# Side-chain swaps in a minibinder against a DUF4232 domain-containing protein

A loop leucine, hydrophobic among mostly polar and charged neighbours, is the most distinctive residue of this site on a DUF4232 domain-containing protein from Streptomycetaceae. The site is built from loops, and an 86-residue minibinder lays two helices across it. All the structures here are predictions, and each outcome is computed from the modelled interface rather than measured.

Target sequence: MALDATNAAPDQSSGRINITMVNKGSATCSATGFAGVDIKDADHTSNPVERGQAQPRVTTLKPGDAAVFDLAYTIDGSGKSLAHPTDILVTPPNETHTVSLKWPAGAGGIKGAYTDVQVYPTHTTN

Starting binder: HMQMMMVMMQMMQVRQPYRRVHRMFMRMIEAVRDLRKNLQRRGGSPRIVRMLLRLEEMLVDMGQEAEEEHERRMRPLRRRLRRLAQ

The two are predicted to dock like this:
């Protein structure tokens, strides 16, 4: 899988990062469910990001197909957050290896101590 | 050269202990949060859930105070280092 993270925040207080996963293999694979996500900073790797309240969709990727999921959070408006994210650790659904992605430029900080962060299920791009 | 090295050493002496303090606060906050959410999910006492939420908030506040103190100690050292790098 090849992964990329893009800032997709809808406003200045609501954080959203789209994480795109492309099947670079020669076989059809499943991306159904939730990716495992941890958020890393200079001193600490967070506990796994909890799953949002959404039903997984069946997501099957032929070679070259892409799936996407969202990481949602509250953007730090105070400047006093203890969360200083630098990297996103992503384990795609049904896989055991983890990929490290840089925290996207312009995505801002996360409120508190990673107080309000959720990961949502994968879906296909049309 | 010597003065820049002394400031850089002083900055390391301030920063290194703080990294451990920050990690400690983050782990404590995460542990309390996990306990609170697990108890809430199992239908545990609302009073205990609220106490854990208050504890979580207190730990965040204490962590923020520690980080502000760390920044207060680092800021003048960074300024001095910039001047010496002229």
């Amino acid at each position: 899988m090849a992964l990329d993270a893009t800032n997709a925040a809808p406003d200045q207080s609501s954080g959203r990062i789209n994480i795109t996963m492309v099947n670079k293999g020669s076989a059809t694979c499943s991306a159904t469910g939730f990716a495992g996500v941890d958020i890393k900073d200079a001193d600490h790797t967070s506990n796994p990001v909890e799953r949002g309240q959404a039903q997984p969709r069946v997501t099957t990727l032929k070679p070259g197909d892409a799936a996407v999921f969202d990481l949602a959070y509250t953007i730090d408006g105070s400047g006093k957050s203890l969360a200083h994210p630098t990297d996103i650790l992503v384990t795609p659904p049904n896989e055991t290896h983890t990929v490290s992605l840089k925290w996207p430029a312009g995505a801002g900080g996360i409120k508190g101590a990673y107080t309000d962060v959720q990961v949502y299920p994968t879906h296909t791009t049309n | 050269h010597m003065q820049m090295m002394m400031v850089m050493m002083q900055m390391m002496q301030v920063r290194q202990p703080y990294r451990r303090v920050h990690r400690m606060f983050m782990r404590m906050i995460e542990a309390v949060r996990d306990l609170r959410k697990n108890l809430q999910r199992r239908g545990g006492s609302p009073r205990i859930v609220r106490m854990l939420l208050r504890l979580e908030e207190m730990l965040v506040d204490m962590g923020q105070e520690a980080e502000e103190e760390h920044e207060r100690r680092m800021r003048p050292l960074r300024r001095r280092l910039r001047r010496l790098a002229q």

At the start, binder helix 1 runs from the target's Asp43, past His44, Leu82, Ala113 and Tyr114, to Asn47 and Glu50. Helix 2 meets the target loop bearing Lys80, Leu82 and His84. Each step is made on the best design so far, the parent, and compared with it.

1. R19Y, M26Y, Q64K and E67Y together rank far worse than the start, which remains the parent. The variant cannot be placed reliably on the target, so any cause is an inference. Tyrosine cannot keep the salt bridge from binder Arg19 to target Asp43, and it may be too bulky where Met26 fits among the target's His44, Leu82, Ala113 and Tyr114. The new Lys64 would also face a like charge in target Lys80.

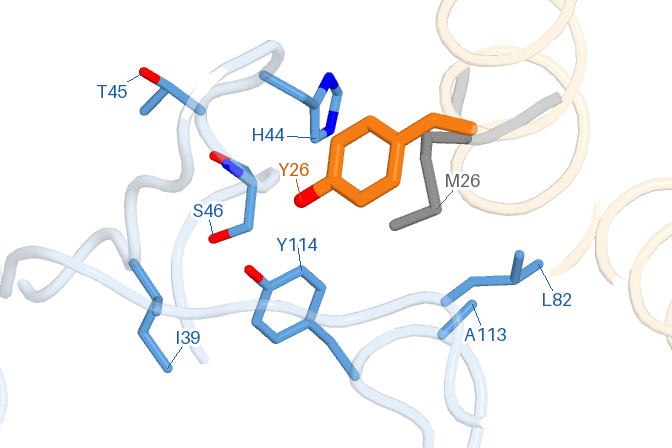
M26Y laid onto the parent's pose, with the old side chain gray, the new one orange, and target residues including His44, Leu82 and Tyr114 blue. Dashes in these pictures mark polar contacts in a single prediction; the discussion ignores those that don't recur across predictions.

2. R19Y with H22F is predicted to be strongly deleterious, and neither is kept. In the parent, Arg19 pairs with target Asp43 and His22 hydrogen-bonds to the backbone of target Leu82. No dependable binding mode emerges, perhaps because the new rings can reproduce neither interaction.

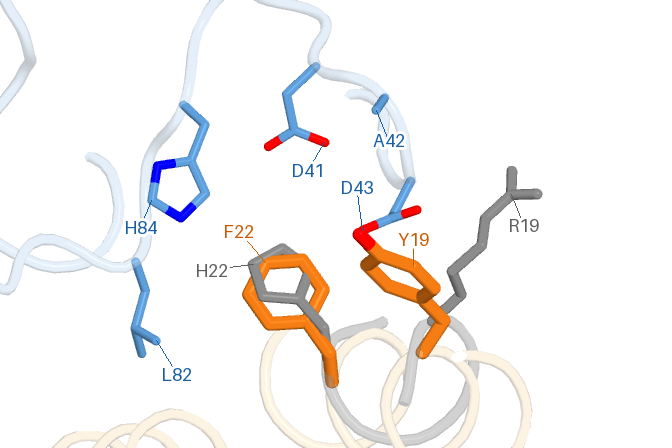
H22F and R19Y superimposed on the parent's pose, near target Asp41, Asp43 and Leu82.

3. The pair R33K and E67D underperforms the parent in silico and is dropped. Binder Arg33 reaches the target backbone at Ala113 and Tyr114, while Glu67 lies against target Leu82 and hydrogen-bonds to His84. Both swaps keep the charge but shorten the side chain, so reach may matter, although the variant's placement is too uncertain to confirm it.

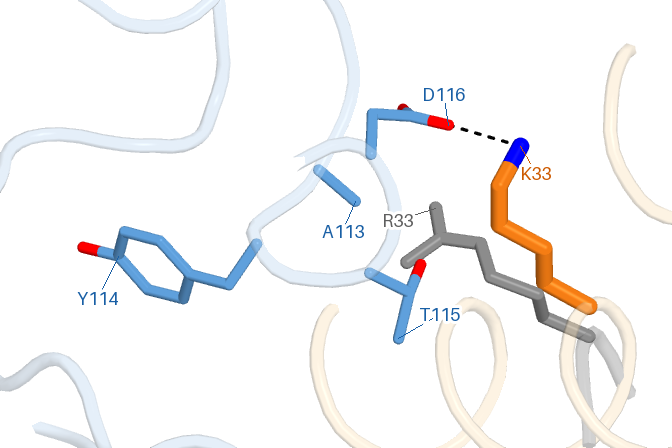
R33K beside target Ala113, Tyr114 and Thr115.

4. Swapping in R27T and E30L gives a design that ranks worse, so the parent stands. Its Arg27 rests on target His44, and its Glu30 hydrogen-bonds to that histidine and to the backbone of target Asn47. Leucine can form neither bond, a plausible cost, but the variant has no trustworthy pose and the swaps cannot be separated.

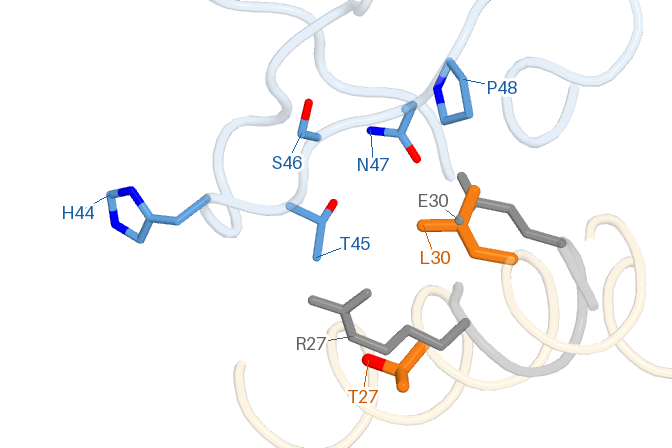
E30L and R27T along the target segment from His44 to Pro48.

5. E67Q alone ranks better and becomes the parent. Binder Gln67 keeps the contact with target Leu82 and the hydrogen bond to His84, and adds bonds to the target backbone at Lys80 and Ser81. The likely reason is that an amide of the same length can donate hydrogen bonds to backbone carbonyls, which a carboxylate cannot. The gain comes even though binder Gln64 stops leaning on Lys80.

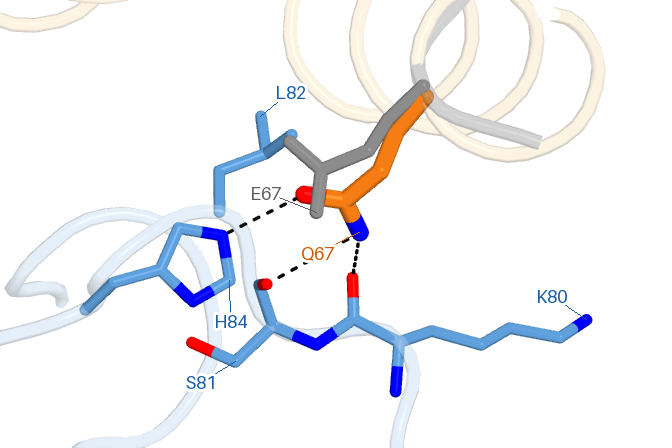
E67Q with target Lys80, Ser81, Leu82 and His84.

6. G63N and E68Y are predicted to destabilize the complex severely and are discarded. The parent's Gly63 only grazes target Leu82, and its Glu68 forms a salt bridge with target Lys80. A polar group beside the leucine, or the loss of the charge pair, could be responsible, but the model settles on no clear arrangement.

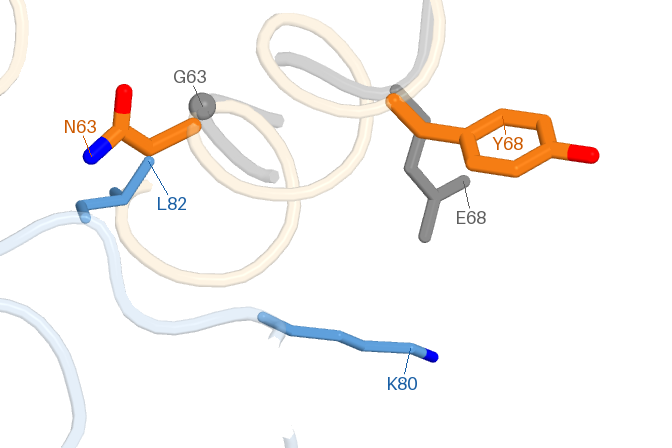
E68Y and G63N overlaid on the parent's pose, by target Lys80 and Leu82.

7. With M26I and I29F the design ranks far worse, leaving the parent unchanged. Binder Met26 and Ile29 cover the hydrophobic middle of the site, both touching target Ala113. A branch close to the backbone at 26 or a large ring at 29 may fit poorly there, though no reliable pose is available to show it.

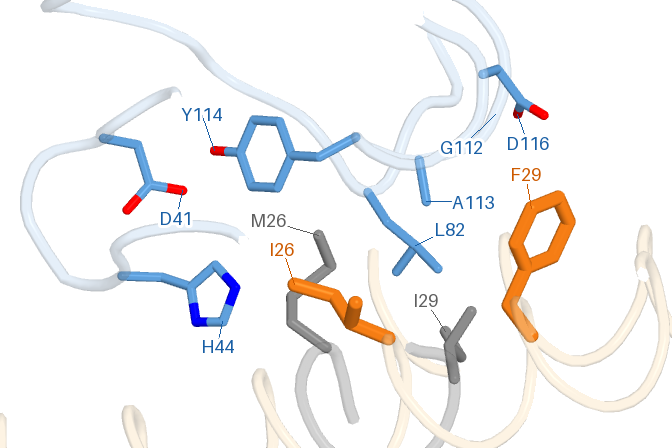
M26I and I29F among target His44, Leu82, Ala113 and Tyr114.

8. R23Y is predicted to be neutral and is not carried forward. Arginine and tyrosine both lie against target His44 from this helix 1 position, so the ring appears to offer nothing beyond what the long arginine side chain already supplies.

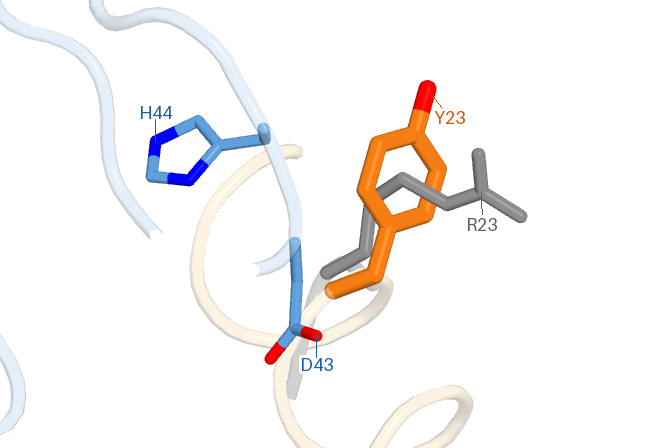
R23Y next to target Asp43 and His44.

9. The combination H22R, G63A, Q64E and E68D ranks worse and is set aside. Binder Arg22 gains salt bridges to target Asp41 and Asp43, and Ala63 settles against target Leu82. However, Glu64 lacks the parent's hydrogen bond to the target's Lys80 backbone, the shorter Asp68 loses the salt bridge to that lysine, and binder Gln67 releases target Ser81. The losses along helix 2 seem to outweigh the gains.

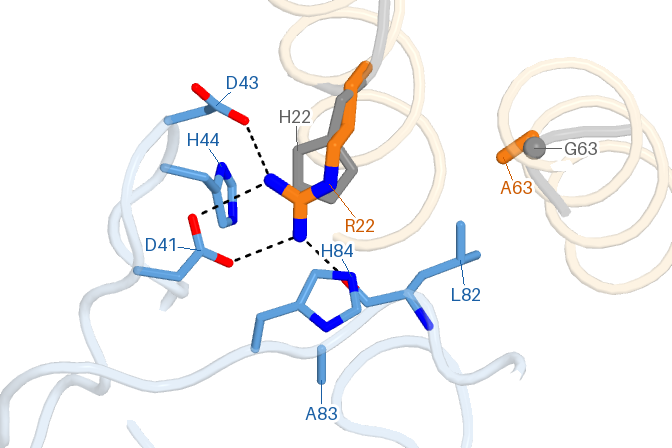
H22R and G63A with target Asp41, Asp43 and Leu82.

10. M12R, H22R, M26L and G63A rank about level with the parent, which is retained. Binder position 12 makes no lasting contact either way. Arg22 again pairs with target Asp41 and Asp43, and Ala63 meets target Leu82, but Leu26 keeps only His44 of methionine's target partners. Gains and losses may cancel. The comparison with step 9 casts suspicion on Q64E and E68D without isolating them.

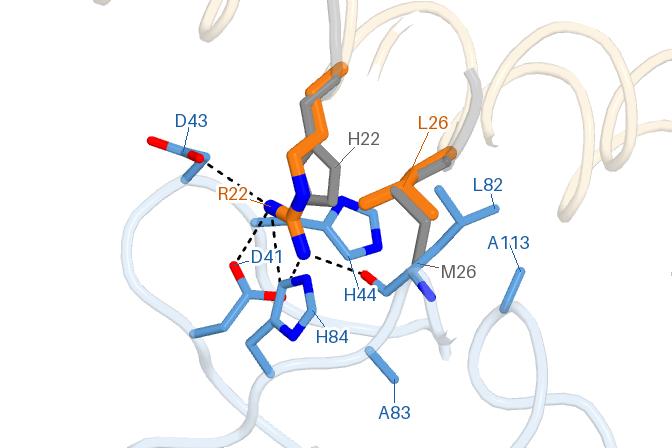
H22R and M26L near target Asp41, Asp43, His44 and Leu82.

11. V60I plus E71R outperforms the parent in silico, and both are carried forward. Binder Val60 only brushes the target, whereas the slightly larger Ile60 sits against its Ala113. Arg71 reaches the backbone of target Gly79, where glutamate had no steady partner, and binder Gln64 regains its packing against target Lys80. Either swap could account for the improvement.

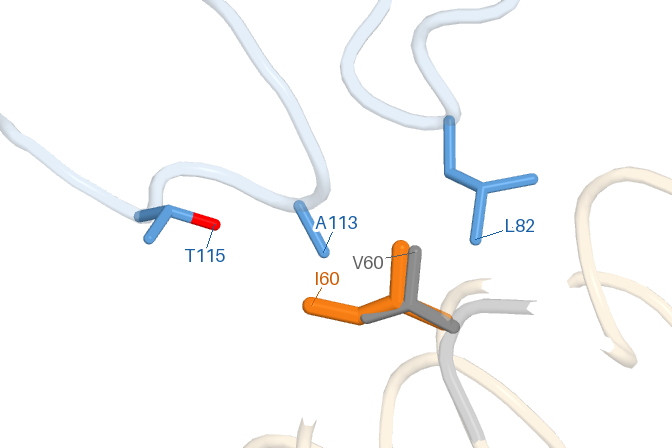
V60I facing target Leu82, Ala113 and Thr115.

12. Together, I29L and R33K are predicted to be strongly deleterious, and the parent stays. Its Ile29 touches target Ala113, and its Arg33 bonds to the target backbone at Ala113 and Tyr114. The variant finds no convincing pose. Lysine at 33 also featured in step 3, hinting that it suits this spot poorly, but each time another swap could be to blame.

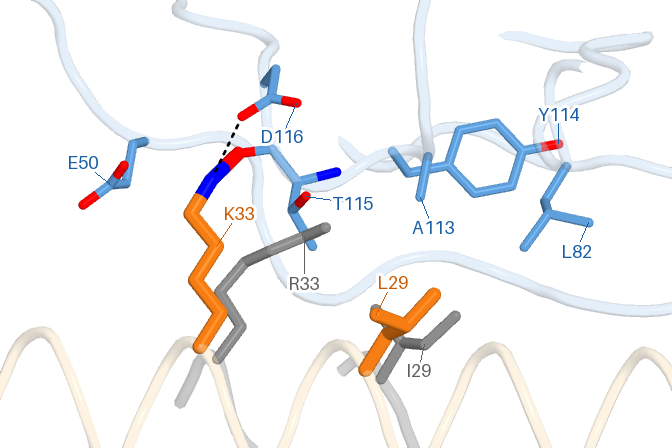
R33K and I29L near target Glu50, Ala113 and Tyr114.

13. R19Y with M26L is predicted to stabilize the complex, giving a new parent. Binder Tyr19 stays against target Asp43 without the salt bridge, and Leu26 contacts target His44, Leu82 and Tyr114 but not Ala113. Binder Arg33 trades its backbone bonds for contact with target Thr115, His22 closes onto Asp43, and Ile60 leaves Ala113. These mixed changes do not readily explain the gain. They do show that Tyr19, present in steps 1 and 2, can be accommodated.

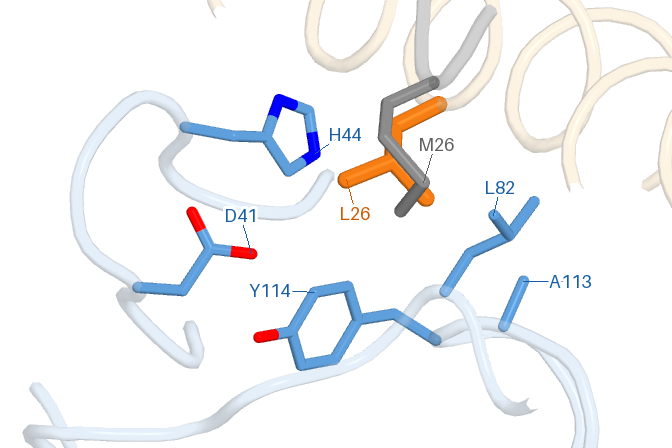
M26L amid target His44, Leu82, Ala113 and Tyr114.

14. The set Y19R, R33H, E56Q and Q64M ranks better and takes over as parent. Binder Arg19 restores the salt bridge to target Asp43 and adds a bond to the Ala42 backbone. His33 replaces arginine's salt bridge to target Glu50 with a hydrogen bond and still touches target Thr115, to which Gln56 now hydrogen-bonds. Met64 gives up a backbone bond but stays against target Lys80 and Leu82. The added polar contacts may explain the result, though no single swap can be credited.

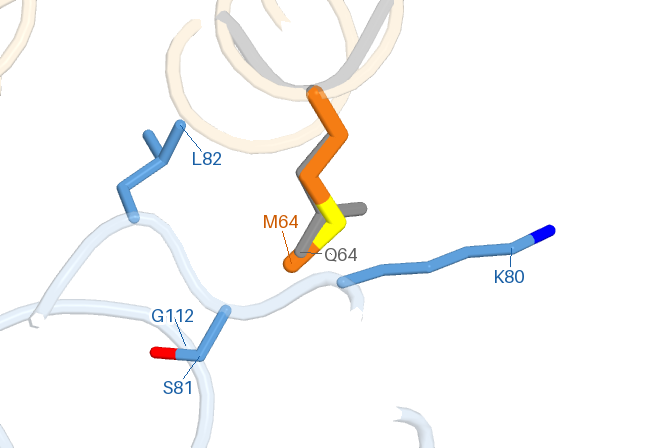
Q64M beside target Lys80, Ser81 and Leu82.

15. H22Y and M64Q make no appreciable difference to the ranking and are not adopted. Binder Tyr22 shifts a hydrogen bond from target Asp43 to Asp41, keeps the one to the Leu82 backbone, and spreads over target Leu82 and His84. Gln64 recovers its bond to the target's Lys80 backbone, while binder Arg19 loses its bond to Ala42. Broader contact does not bring a better prediction here.

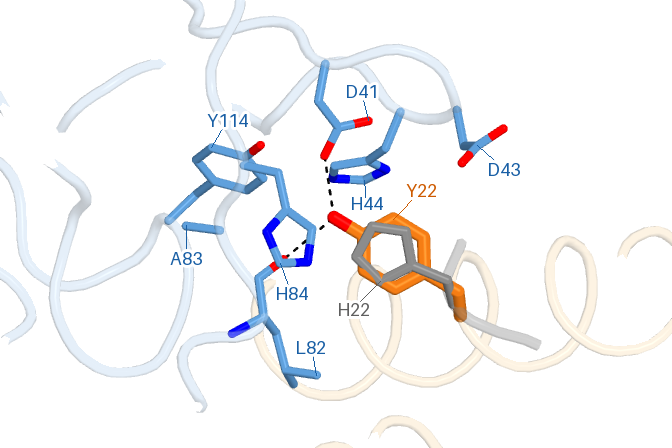
H22Y with target Asp41, Asp43, Leu82 and His84.

16. K37H combined with Q67N underperforms badly in silico and is rejected. Binder His37 loses lysine's salt bridge to target Glu50. Asn67, a methylene shorter than glutamine, lets go of target Lys80, Ser81 and Leu82 and scarcely reaches His84, suggesting that the amide needs its full length. Farther away, binder Arg19 loses its salt bridge to target Asp43, and Leu26 comes off target His44.

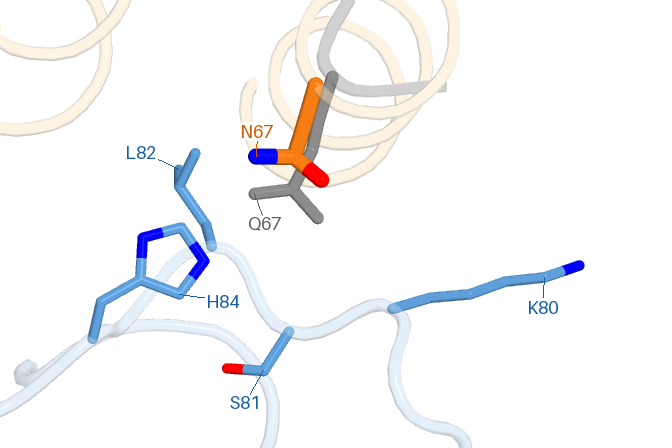
Q67N opposite target Lys80, Ser81, Leu82 and His84.

17. A variant carrying R23K, L26F, R27E and D34G ranks far worse, so the parent holds. Binder Lys23 exchanges a bond to the target's Asp43 backbone for contact with Thr45. Phe26 gains target Asp41 and Ala113 but leaves His44, as does Glu27, and binder Ile29 loses Ala113, possibly displaced by the ring. Gly34 removes the hydrogen bond to target Asn47 and may also loosen the helix.

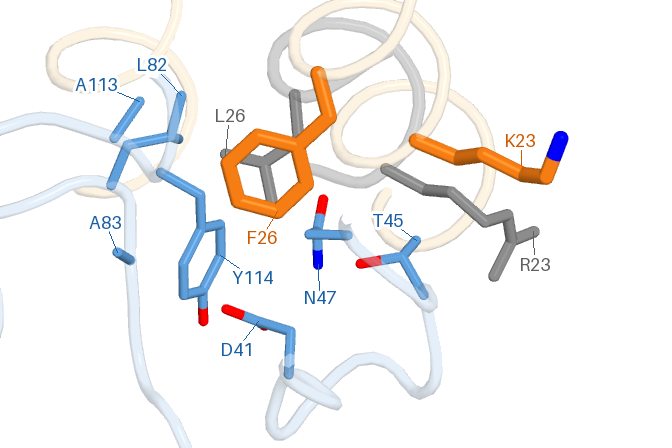
L26F and R23K near target Asp41, Thr45, Leu82 and Tyr114.

18. The prediction for A31G with M64Q is neutral, and the parent is kept. Binder Gly31 only skims target Asn47. Gln64 again bonds to the backbone of target Lys80, while binder His22 loses its packing against target Asp43 and Lys37 its salt bridge to Glu50. Taken with step 15, this suggests that glutamine and methionine serve about equally at 64.

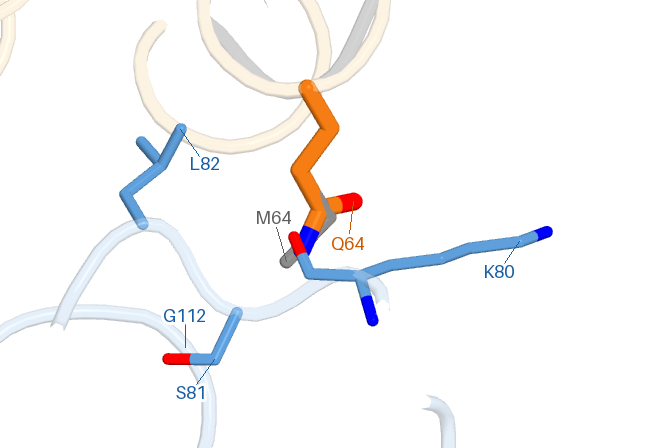
M64Q alongside target Lys80, Ser81 and Leu82.

The best design overall is that of step 14, which differs from the start by M26L, R33H, E56Q, V60I, Q64M, E67Q and E71R. It ranks far better than the start, and its interface is predicted with confidence.

Final binder: HMQMMMVMMQMMQVRQPYRRVHRMFLRMIEAVHDLRKNLQRRGGSPRIVRMLLRLQEMLIDMGMEAQEEHRRRMRPLRRRLRRLAQ

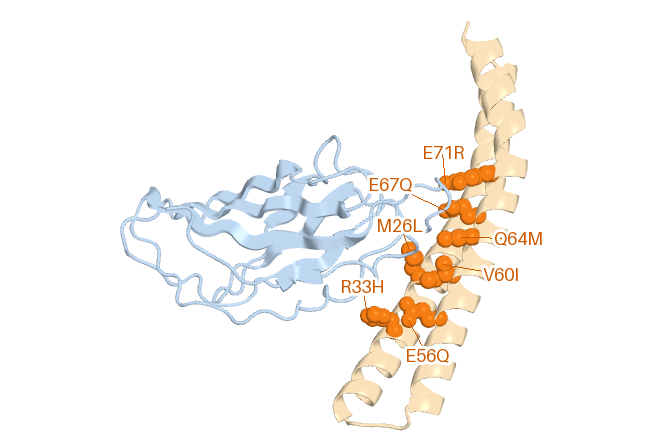
The whole final complex, with the target pale blue, the binder pale orange, and side chains that differ from the start as orange spheres.

Against this target, the predictions favor a modest hydrophobic centre surrounded by polar side chains long enough to reach the loops. At the centre, binder Leu26 meets target His44, Leu82 and Tyr114, and Ile29 covers target Ala113. At one end of helix 1, the donors Arg19, His22 and Arg23 gather around target Asp43, although each position tolerates tyrosine in some setting. Toward the other end, binder Glu30 and Asp34 engage target His44 and Asn47, while binder His33 and Lys37 address target Glu50.

On helix 2, the clearest preference is glutamine at 67, which bonds to the target's Lys80 and Ser81 backbone and to His84, and is the only improvement isolated by a single swap. Methionine or glutamine at 64 covers target Lys80 and Leu82. Binder Gln56 and Arg71, bonding to target Thr115 and Gly79 respectively, are favored as parts of combinations, as is Ile60.

The predictions disfavor designs with aromatic rings at binder position 26, replacements for Ile29, lysine at 33, shorter side chains at 67, or loss of the acidic side chains Glu30, Asp34 and Glu68. All of these were tried alongside other swaps, so they are best treated as cautions.